# Nanobody mutations at the surface of a fungal cupin domain

A phenylalanine on a β-strand, just past a short loop and a glycine, marks the site that this nanobody (VHH) is modelled to occupy. The target is an (S)-ureidoglycine aminohydrolase cupin domain-containing protein from Sordariomycetes. All structures and binding changes are computed, and none has been checked by experiment.

Target sequence: MVFETRPRSDVFKVDATPGVPHVWYTEIFGSPATDSIKNPLTAAYLRIDKGPPVSPPVYAFDEAGIVIEGEVNFTDEAGNFATLYKGDTFLIRRGSKMIVSSNRHGVIFKCETQFMGQEIEVKVLGKSNL

Starting nanobody: QVQLQESGGGLVQPGGSLRLSCAASGFIGSIRIMRWYRQAPGEEREFVAFIDLEFPFTNYADSVKGRFTISRDNGKNTLYLQMNSLKPEDTAVYFCVAVTTTGDQSWGQGTQVTVSS

Backbone model:
């Protein structure tokens, strides 16, 4: 087929991110790493519940997306901040170091300029200095 | 409108300490992030530190890690910057910045810190 679809109902049938029980990341579809193409694309959902802020590695790709449910906070390393609600869109450029949280619950649909299946280690922030 | 007033700047010898304060007034209930920036003569403004008021975590520029500590009082009224082991390179005007939940920023007028023998 020249197009693919995935039902919304399947997105949350995944385990939470290892070590981060309030975050779920699901690749929906995109460019398999076995393809030799110049312009890869991966579509994904991110769900984040209220909890300690999390930080993915420095972005090696561009990412654009939209909040489809609830609210999501974006903070950068310098403390620039925005809360995005349902319908709000965003762009995160390669080289960015982002901090993500929710005051309650949030779901993002996003597209990333990378191949599927890349492992990403997410750090939990805000732990006590004790 | 959020209004910010810095204080505690001054002249100090290398290796010395200062504590900066920032008093916030006006509509402070929406403040999410409090920050310190600094600007040396002829330089761009440089990030120093921030504190998230909802999720208690902080971040620092590499140049000040281990020497500076950002903190606040109960509520959102006063922000502090404890500066230890000061170096001549820390000489700058230090600005307090408040960032609201909508991402709007308010800046103080700054306080001068001069580190000189």
């Amino acid at each position: 087929m020249v197009f693919e679809t995935r039902p919304r109902s399947d997105v949350f049938k995944v385990d939470a991110t290892p070590g981060v029980p309030h975050v779920w990341y699901t690749e929906i579809f995109g460019s398999p790493a076995t393809d030799s193409i110049k312009n890869p694309l991966t579509a994904a959902y991110l769900r984040i519940d209220k909890g300690p802020p999390v930080s993915p590695p420095v972005y090696a790709f561009d990412e654009a997306g939209i909040v489809i449910e609830g609210e999501v906070n974006f903070t950068d390393e310098a403390g620039n901040f925005a809360t995005l609600y349902k319908g709000d869109t965003f762009l995160i450029r390669r080289g960015s170091k982002m901090i993500v949280s929710s005051n309650r619950h949030g779901v993002i649909f996003k597209c990333e300029t990378q191949f599927m299946g890349q492992e990403i280690e997410v750090k939990v922030l805000g732990k006590s200095n004790l | 409108q959020v209004q910010l007033q810095e204080s505690g700047g001054g002249l100090v010898q290398p290796g010395g300490s200062l504590r900066l304060s920032c008093a916030a007034s006006g509509f402070i209930g929406s403040i999410r992030i409090m920050r310190w920036y600094r600007q040396a003569p002829g330089e761009e403004r440089e990030f120093v530190a921030f504190i998230d008021l909802e999720f208690p975590f902080t971040n620092y520029a590499d140049s000040v890690k281990g020497r500076f500590t950002i903190s606040r009082d109960n509520g959102k009224n006063t922000l502090y910057l404890q500066m230890n082991s000061l170096k001549p390179e820390d000489t700058a005007v230090y600005f307090c910045v408040a960032v609201t939940t909508t991402g709007d920023q308010s800046w103080g007028q700054g306080t001068q810190v001069t580190v000189s023998s």

Numbering is sequential along each chain and follows no antibody scheme. Initially, binder R32 and I33 lie against that phenylalanine, target F81, while binder R35, F47, F50 and N59 surround target E77–N80. Each design derives from the parent, the best design so far.

## 1. F57G and G103S

Binder F57 in CDR2 rests on target P53 and I99, and binder G103 in CDR3 grazes target F81. The pair is predicted to impair binding and is discarded. No reliable pose emerges. Losing the aromatic ring may cost hydrophobic contact, but the two effects are not separated.

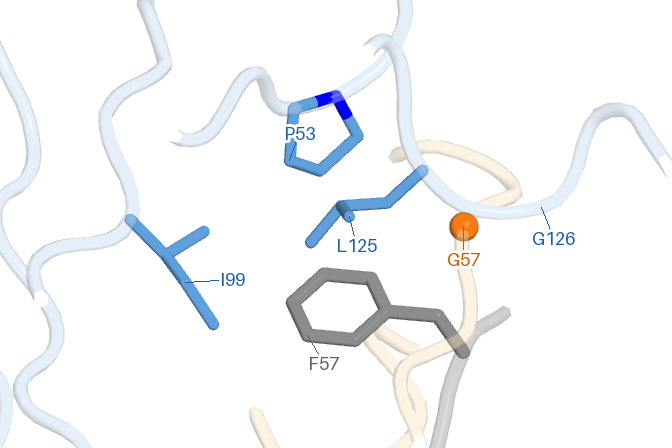
Binder F57G, with the old side chain in gray, the new residue in orange and target P53, I99, L125 and G126 in blue. Only one of the repeated predictions is pictured each time, with dashes for its possible hydrogen bonds; the description keeps to bonds found in a majority of the models.

## 2. I33L and G103N

Binder I33 in CDR1 lies against target G79 and F81, and binder G103 is at the edge of the same ring. This design is a poorer predicted binder, so the parent stays. Its placement is uncertain; either mutation could disturb the fit around target F81.

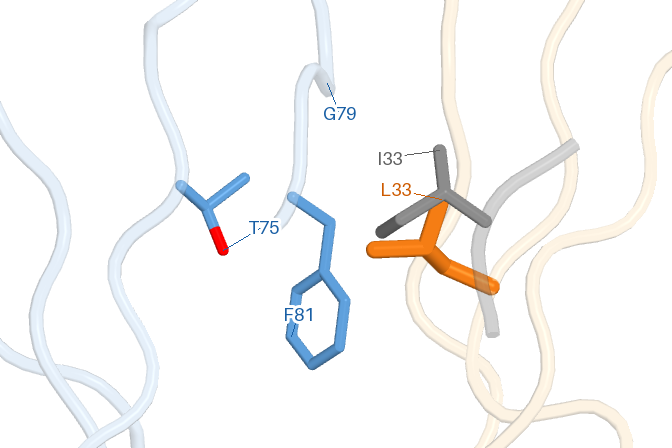
Binder I33L beside target T75, G79 and F81.

## 3. R32S and V99I

Binder R32 in CDR1 contacts target F81 and hydrogen-bonds to target N103, while binder V99 in CDR3 brushes target G79 and F81. The mutations are predicted to destabilize the complex and are dropped. The new contacts are unresolved, although serine is probably too short to replace arginine's interactions.

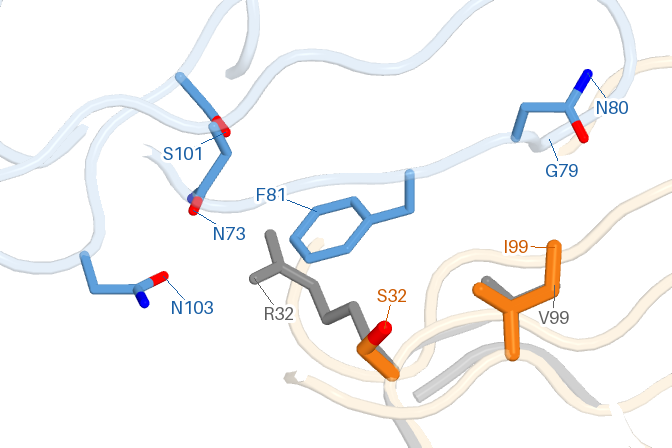
Binder R32S and V99I, superimposed on the parent's pose, near target G79, N80, F81 and N103.

## 4. F50G and P56V

In CDR2, binder F50 covers target T75, E77, A78 and G79, and binder P56 only skims target G126. Predicted binding is impaired, and the parent is retained. This variant cannot be placed with confidence. Removing the broadly engaged ring is a plausible cause, though valine may contribute.

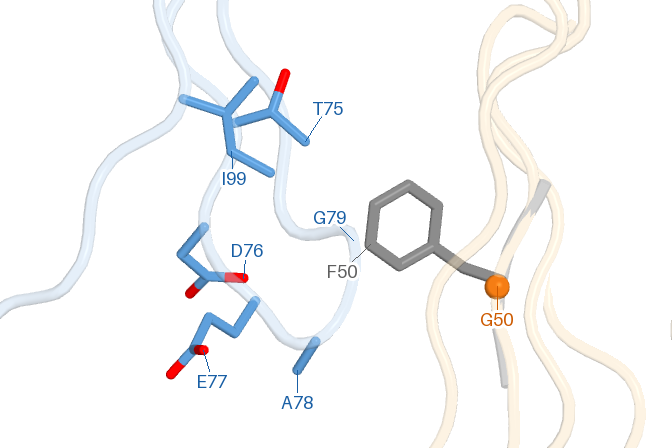
Binder F50G, overlaid on the parent's pose, with target T75–G79 and I99.

## 5. R35K

Binder R35 in CDR1 lies against target G79 and hydrogen-bonds to target N80 and the A78 backbone. Lysine is predicted to improve binding, and this design becomes the parent. K35 makes the same contacts, so they do not explain the gain. A smaller cationic group may fit the loop more comfortably.

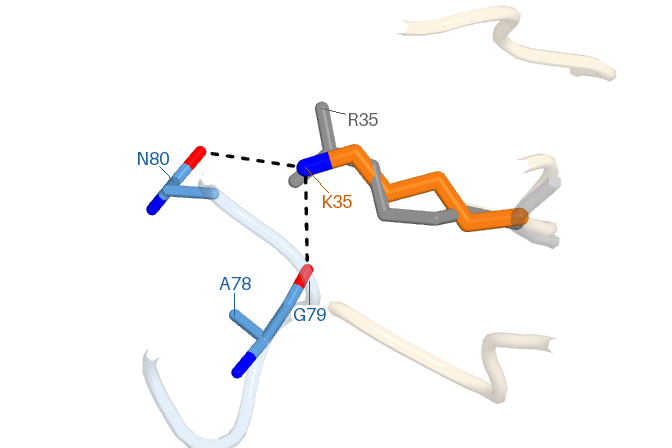
Binder R35K next to target A78, G79 and N80.

## 6. K35Q

Glutamine replaces binder K35, which engages target A78, G79 and N80. The result is a far poorer predicted binder, and lysine is kept. No dependable pose is found. Glutamine can donate hydrogen bonds but is shorter and neutral, suggesting that the reach or charge shared by lysine and arginine matters.

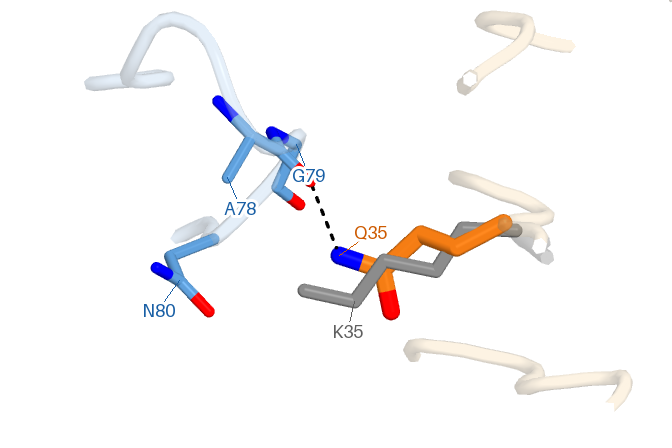
Binder K35Q with target A78, G79 and N80.

## 7. P56D

Binder P56 in CDR2 has only glancing contact with target G126 and K127. Aspartate is predicted to stabilize the complex and is carried forward. D56 makes no persistent target contact, leaving the cause unclear. Release of proline's backbone constraint and attraction to nearby target K127 are both possible.

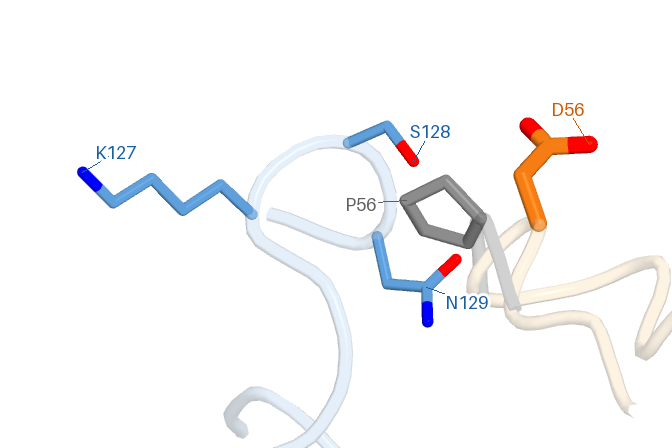
Binder P56D near target K127, S128 and N129.

## 8. F57I and T58Y

In CDR2, binder F57 now contacts target I99 and L125, whereas binder T58 has no consistent partner. Together the mutations are predicted to improve binding, and both enter the parent.

I57 sits against target P53 and L125. Y58 lies along target S128 and N129 and forms backbone-to-backbone hydrogen bonds with S128 and L130. This strand-like pairing may outweigh the loss of binder R32's bond to target N103 and of the contacts of binder F47 and F55 with target E77 and S101, respectively. Neither mutation can be credited alone.

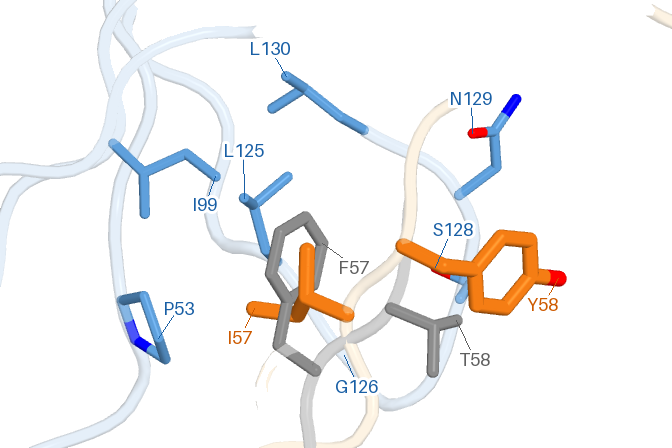
Binder F57I and T58Y with target P53, I99, L125 and S128–L130.

## 9. D56E

Binder D56, now resting against target K127, is lengthened by one methylene. Predicted binding is essentially unchanged, and aspartate stays. E56 keeps that contact and adds a salt bridge to K127 and a backbone hydrogen bond with target S128. The costs of desolvating and ordering these flexible side chains may cancel the benefit.

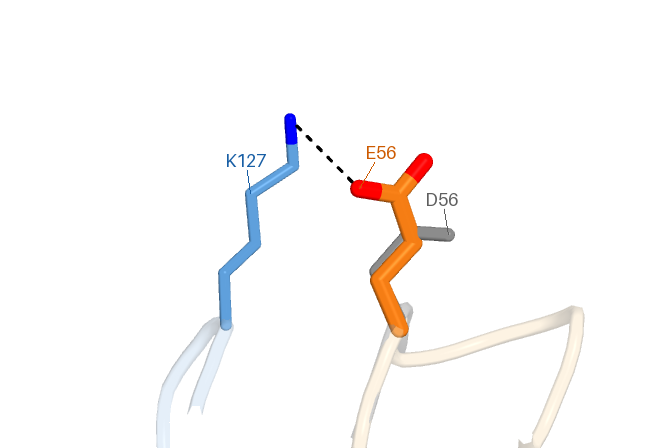
Binder D56E beside target K127.

## 10. D56T and Y58E

Binder D56 contacts target K127, and binder Y58 runs along target S128–L130. The design is a poorer predicted binder and is set aside. T56 only grazes target K127 and S128, and E58 scarcely reaches N129. The lost backbone pairing probably outweighs the regained contacts of binder F55 with target S101 and binder Q105 with target N80.

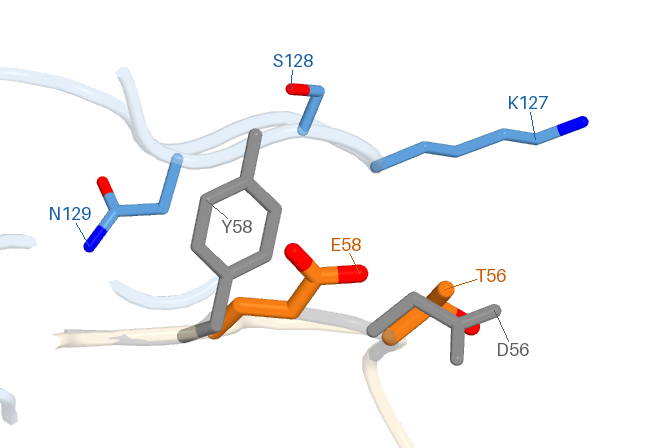
Binder D56T and Y58E alongside target K127, S128 and N129.

## 11. K35Y and F50S

Binder K35 hydrogen-bonds to target A78 and N80, while binder F50 covers target T75 and E77–G79. These mutations are predicted to destabilize the complex severely and are not kept. No convincing pose results. Removing both the cation and the neighbouring ring probably undermines recognition of this loop, with the share of each unknown.

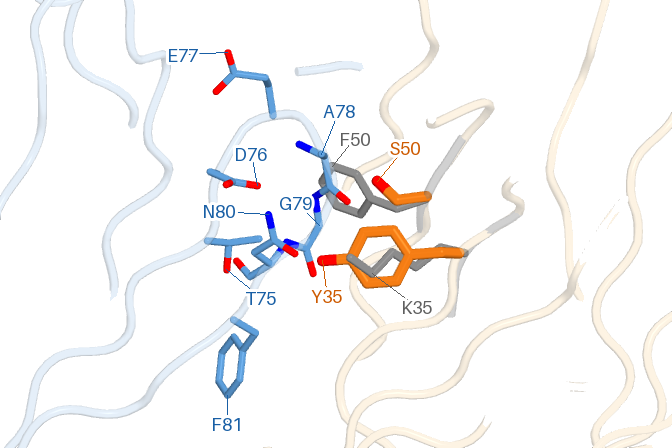
Binder K35Y and F50S, superimposed on the parent's pose, with target T75–F81.

## 12. E54K and G103S

Binder E54 in CDR2 has no lasting target contact, and binder G103 lightly touches target F81. The pair yields a better predicted binder, which becomes the parent.

K54 hydrogen-bonds to target N103, binder S103 bonds to the target F81 backbone, and binder K35 gains a bond to the target G79 backbone. These polar contacts plausibly account for the gain. G103S also appears in the unfavorable design 1, so its own contribution remains uncertain.

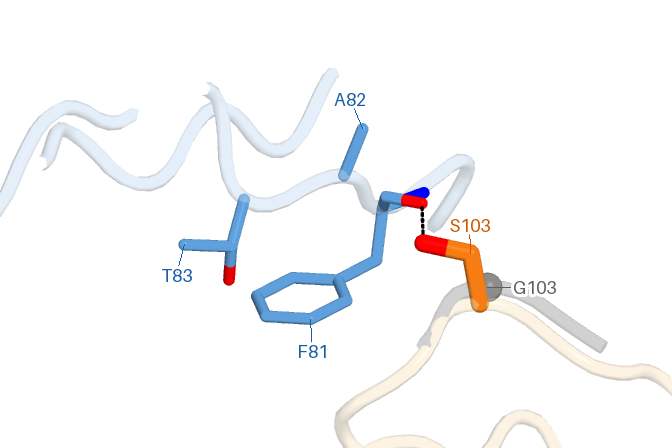
Binder G103S next to target F81, A82 and T83.

## 13. F55Y

Binder F55 in CDR2 rests on target P53. Adding a hydroxyl leaves predicted binding about the same, and the parent stands. Y55 retains the contact, presumably because either aromatic face suits the proline ring.

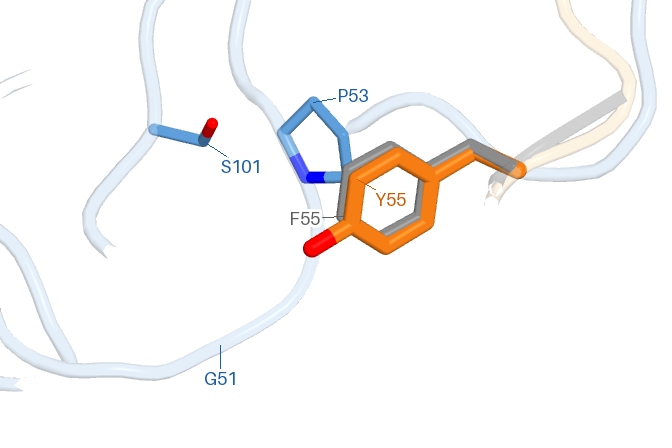
Binder F55Y near target G51, P53 and S101.

## 14. F50R

Arginine replaces binder F50, the ring over target T75 and E77–G79. The mutation is predicted to impair binding greatly and is rejected. The variant has no reliable placement. A flexible, charged side chain probably substitutes poorly for a flat nonpolar one, especially near the positive charge of binder K35.

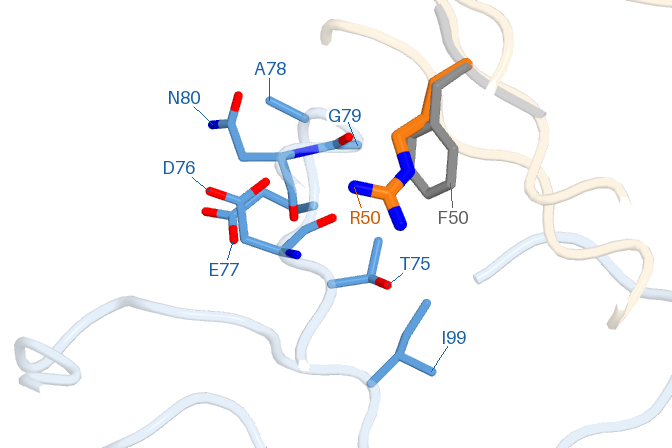
Binder F50R, overlaid on the parent's pose, with target T75–N80 and I99.

## 15. F55L

An aliphatic side chain replaces binder F55 against target P53. Leucine is predicted to destabilize the complex, so phenylalanine remains. L55 still touches P53, but binder K35 loses its bond to the target G79 backbone. Since tyrosine is tolerated, aromatic shape may matter more here than hydrophobicity alone.

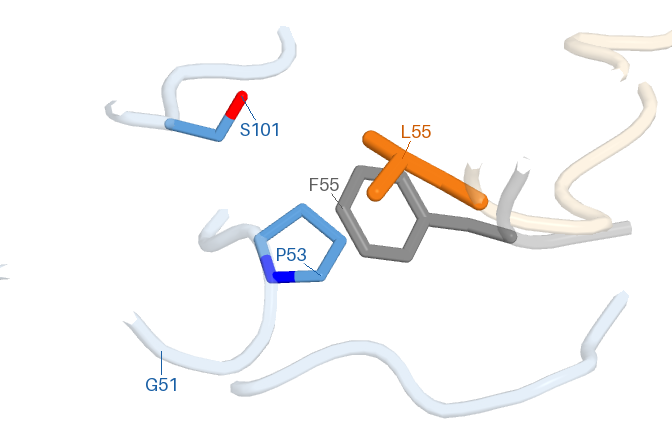
Binder F55L with target G51, P53 and S101.

## 16. D56L and T100Y

Binder D56 contacts target K127 and now pairs with the S128 backbone, while binder T100 in CDR3 skims target F81. This design is a much poorer predicted binder and is discarded. Both new residues keep those contacts, and binder F47 regains target E77, so the contacts do not explain the loss. Removing a negative charge beside K127 or adding bulk to CDR3 could be responsible.

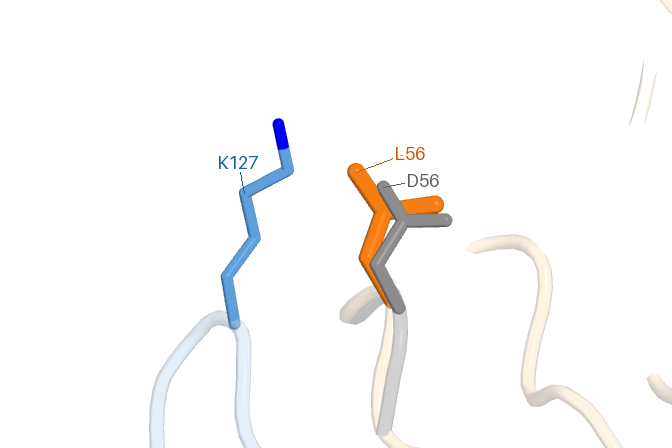
Binder D56L beside target K127.

## The final design

The best design overall is design 12, carrying R35K, E54K, P56D, F57I, T58Y and G103S. It is a far better predicted binder than the starting nanobody, and its interface is modelled with moderate confidence.

Final nanobody: QVQLQESGGGLVQPGGSLRLSCAASGFIGSIRIMKWYRQAPGEEREFVAFIDLKFDIYNYADSVKGRFTISRDNGKNTLYLQMNSLKPEDTAVYFCVAVTTTSDQSWGQGTQVTVSS

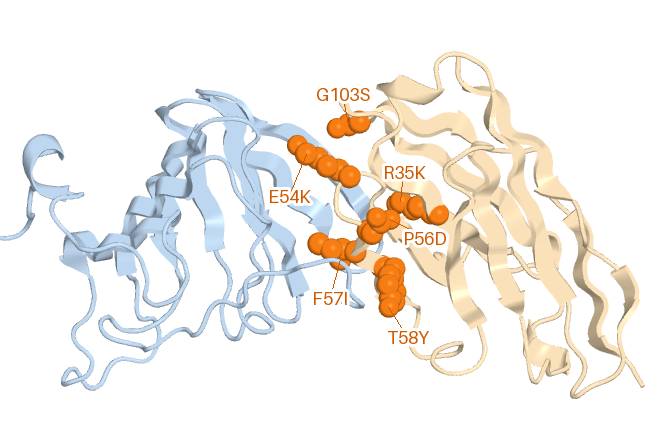
The whole final complex, with the target in pale blue, the binder in pale orange and the side chains that differ from the start as orange spheres.

## What the target wants

At target T75–N80, the predictions favor a flat aromatic ring at binder position 50 and a long cationic hydrogen-bond donor at 35, preferably lysine. Around target F81, they favor retaining binder R32 and I33, though neither is mutated alone. Binder K54 and S103, favored as a pair, add hydrogen bonds to target N103 and the F81 backbone.

In CDR2, the predictions favor an aromatic residue at 55 over target P53, an acidic residue at 56 beside target K127, and binder I57 with Y58 to supply packing and backbone pairing along target L125–L130. They argue against neutral replacements at 35, arginine at 50 and leucine at 55, and against combinations that strip the side chain from 50 or 57 or remove the acid at 56.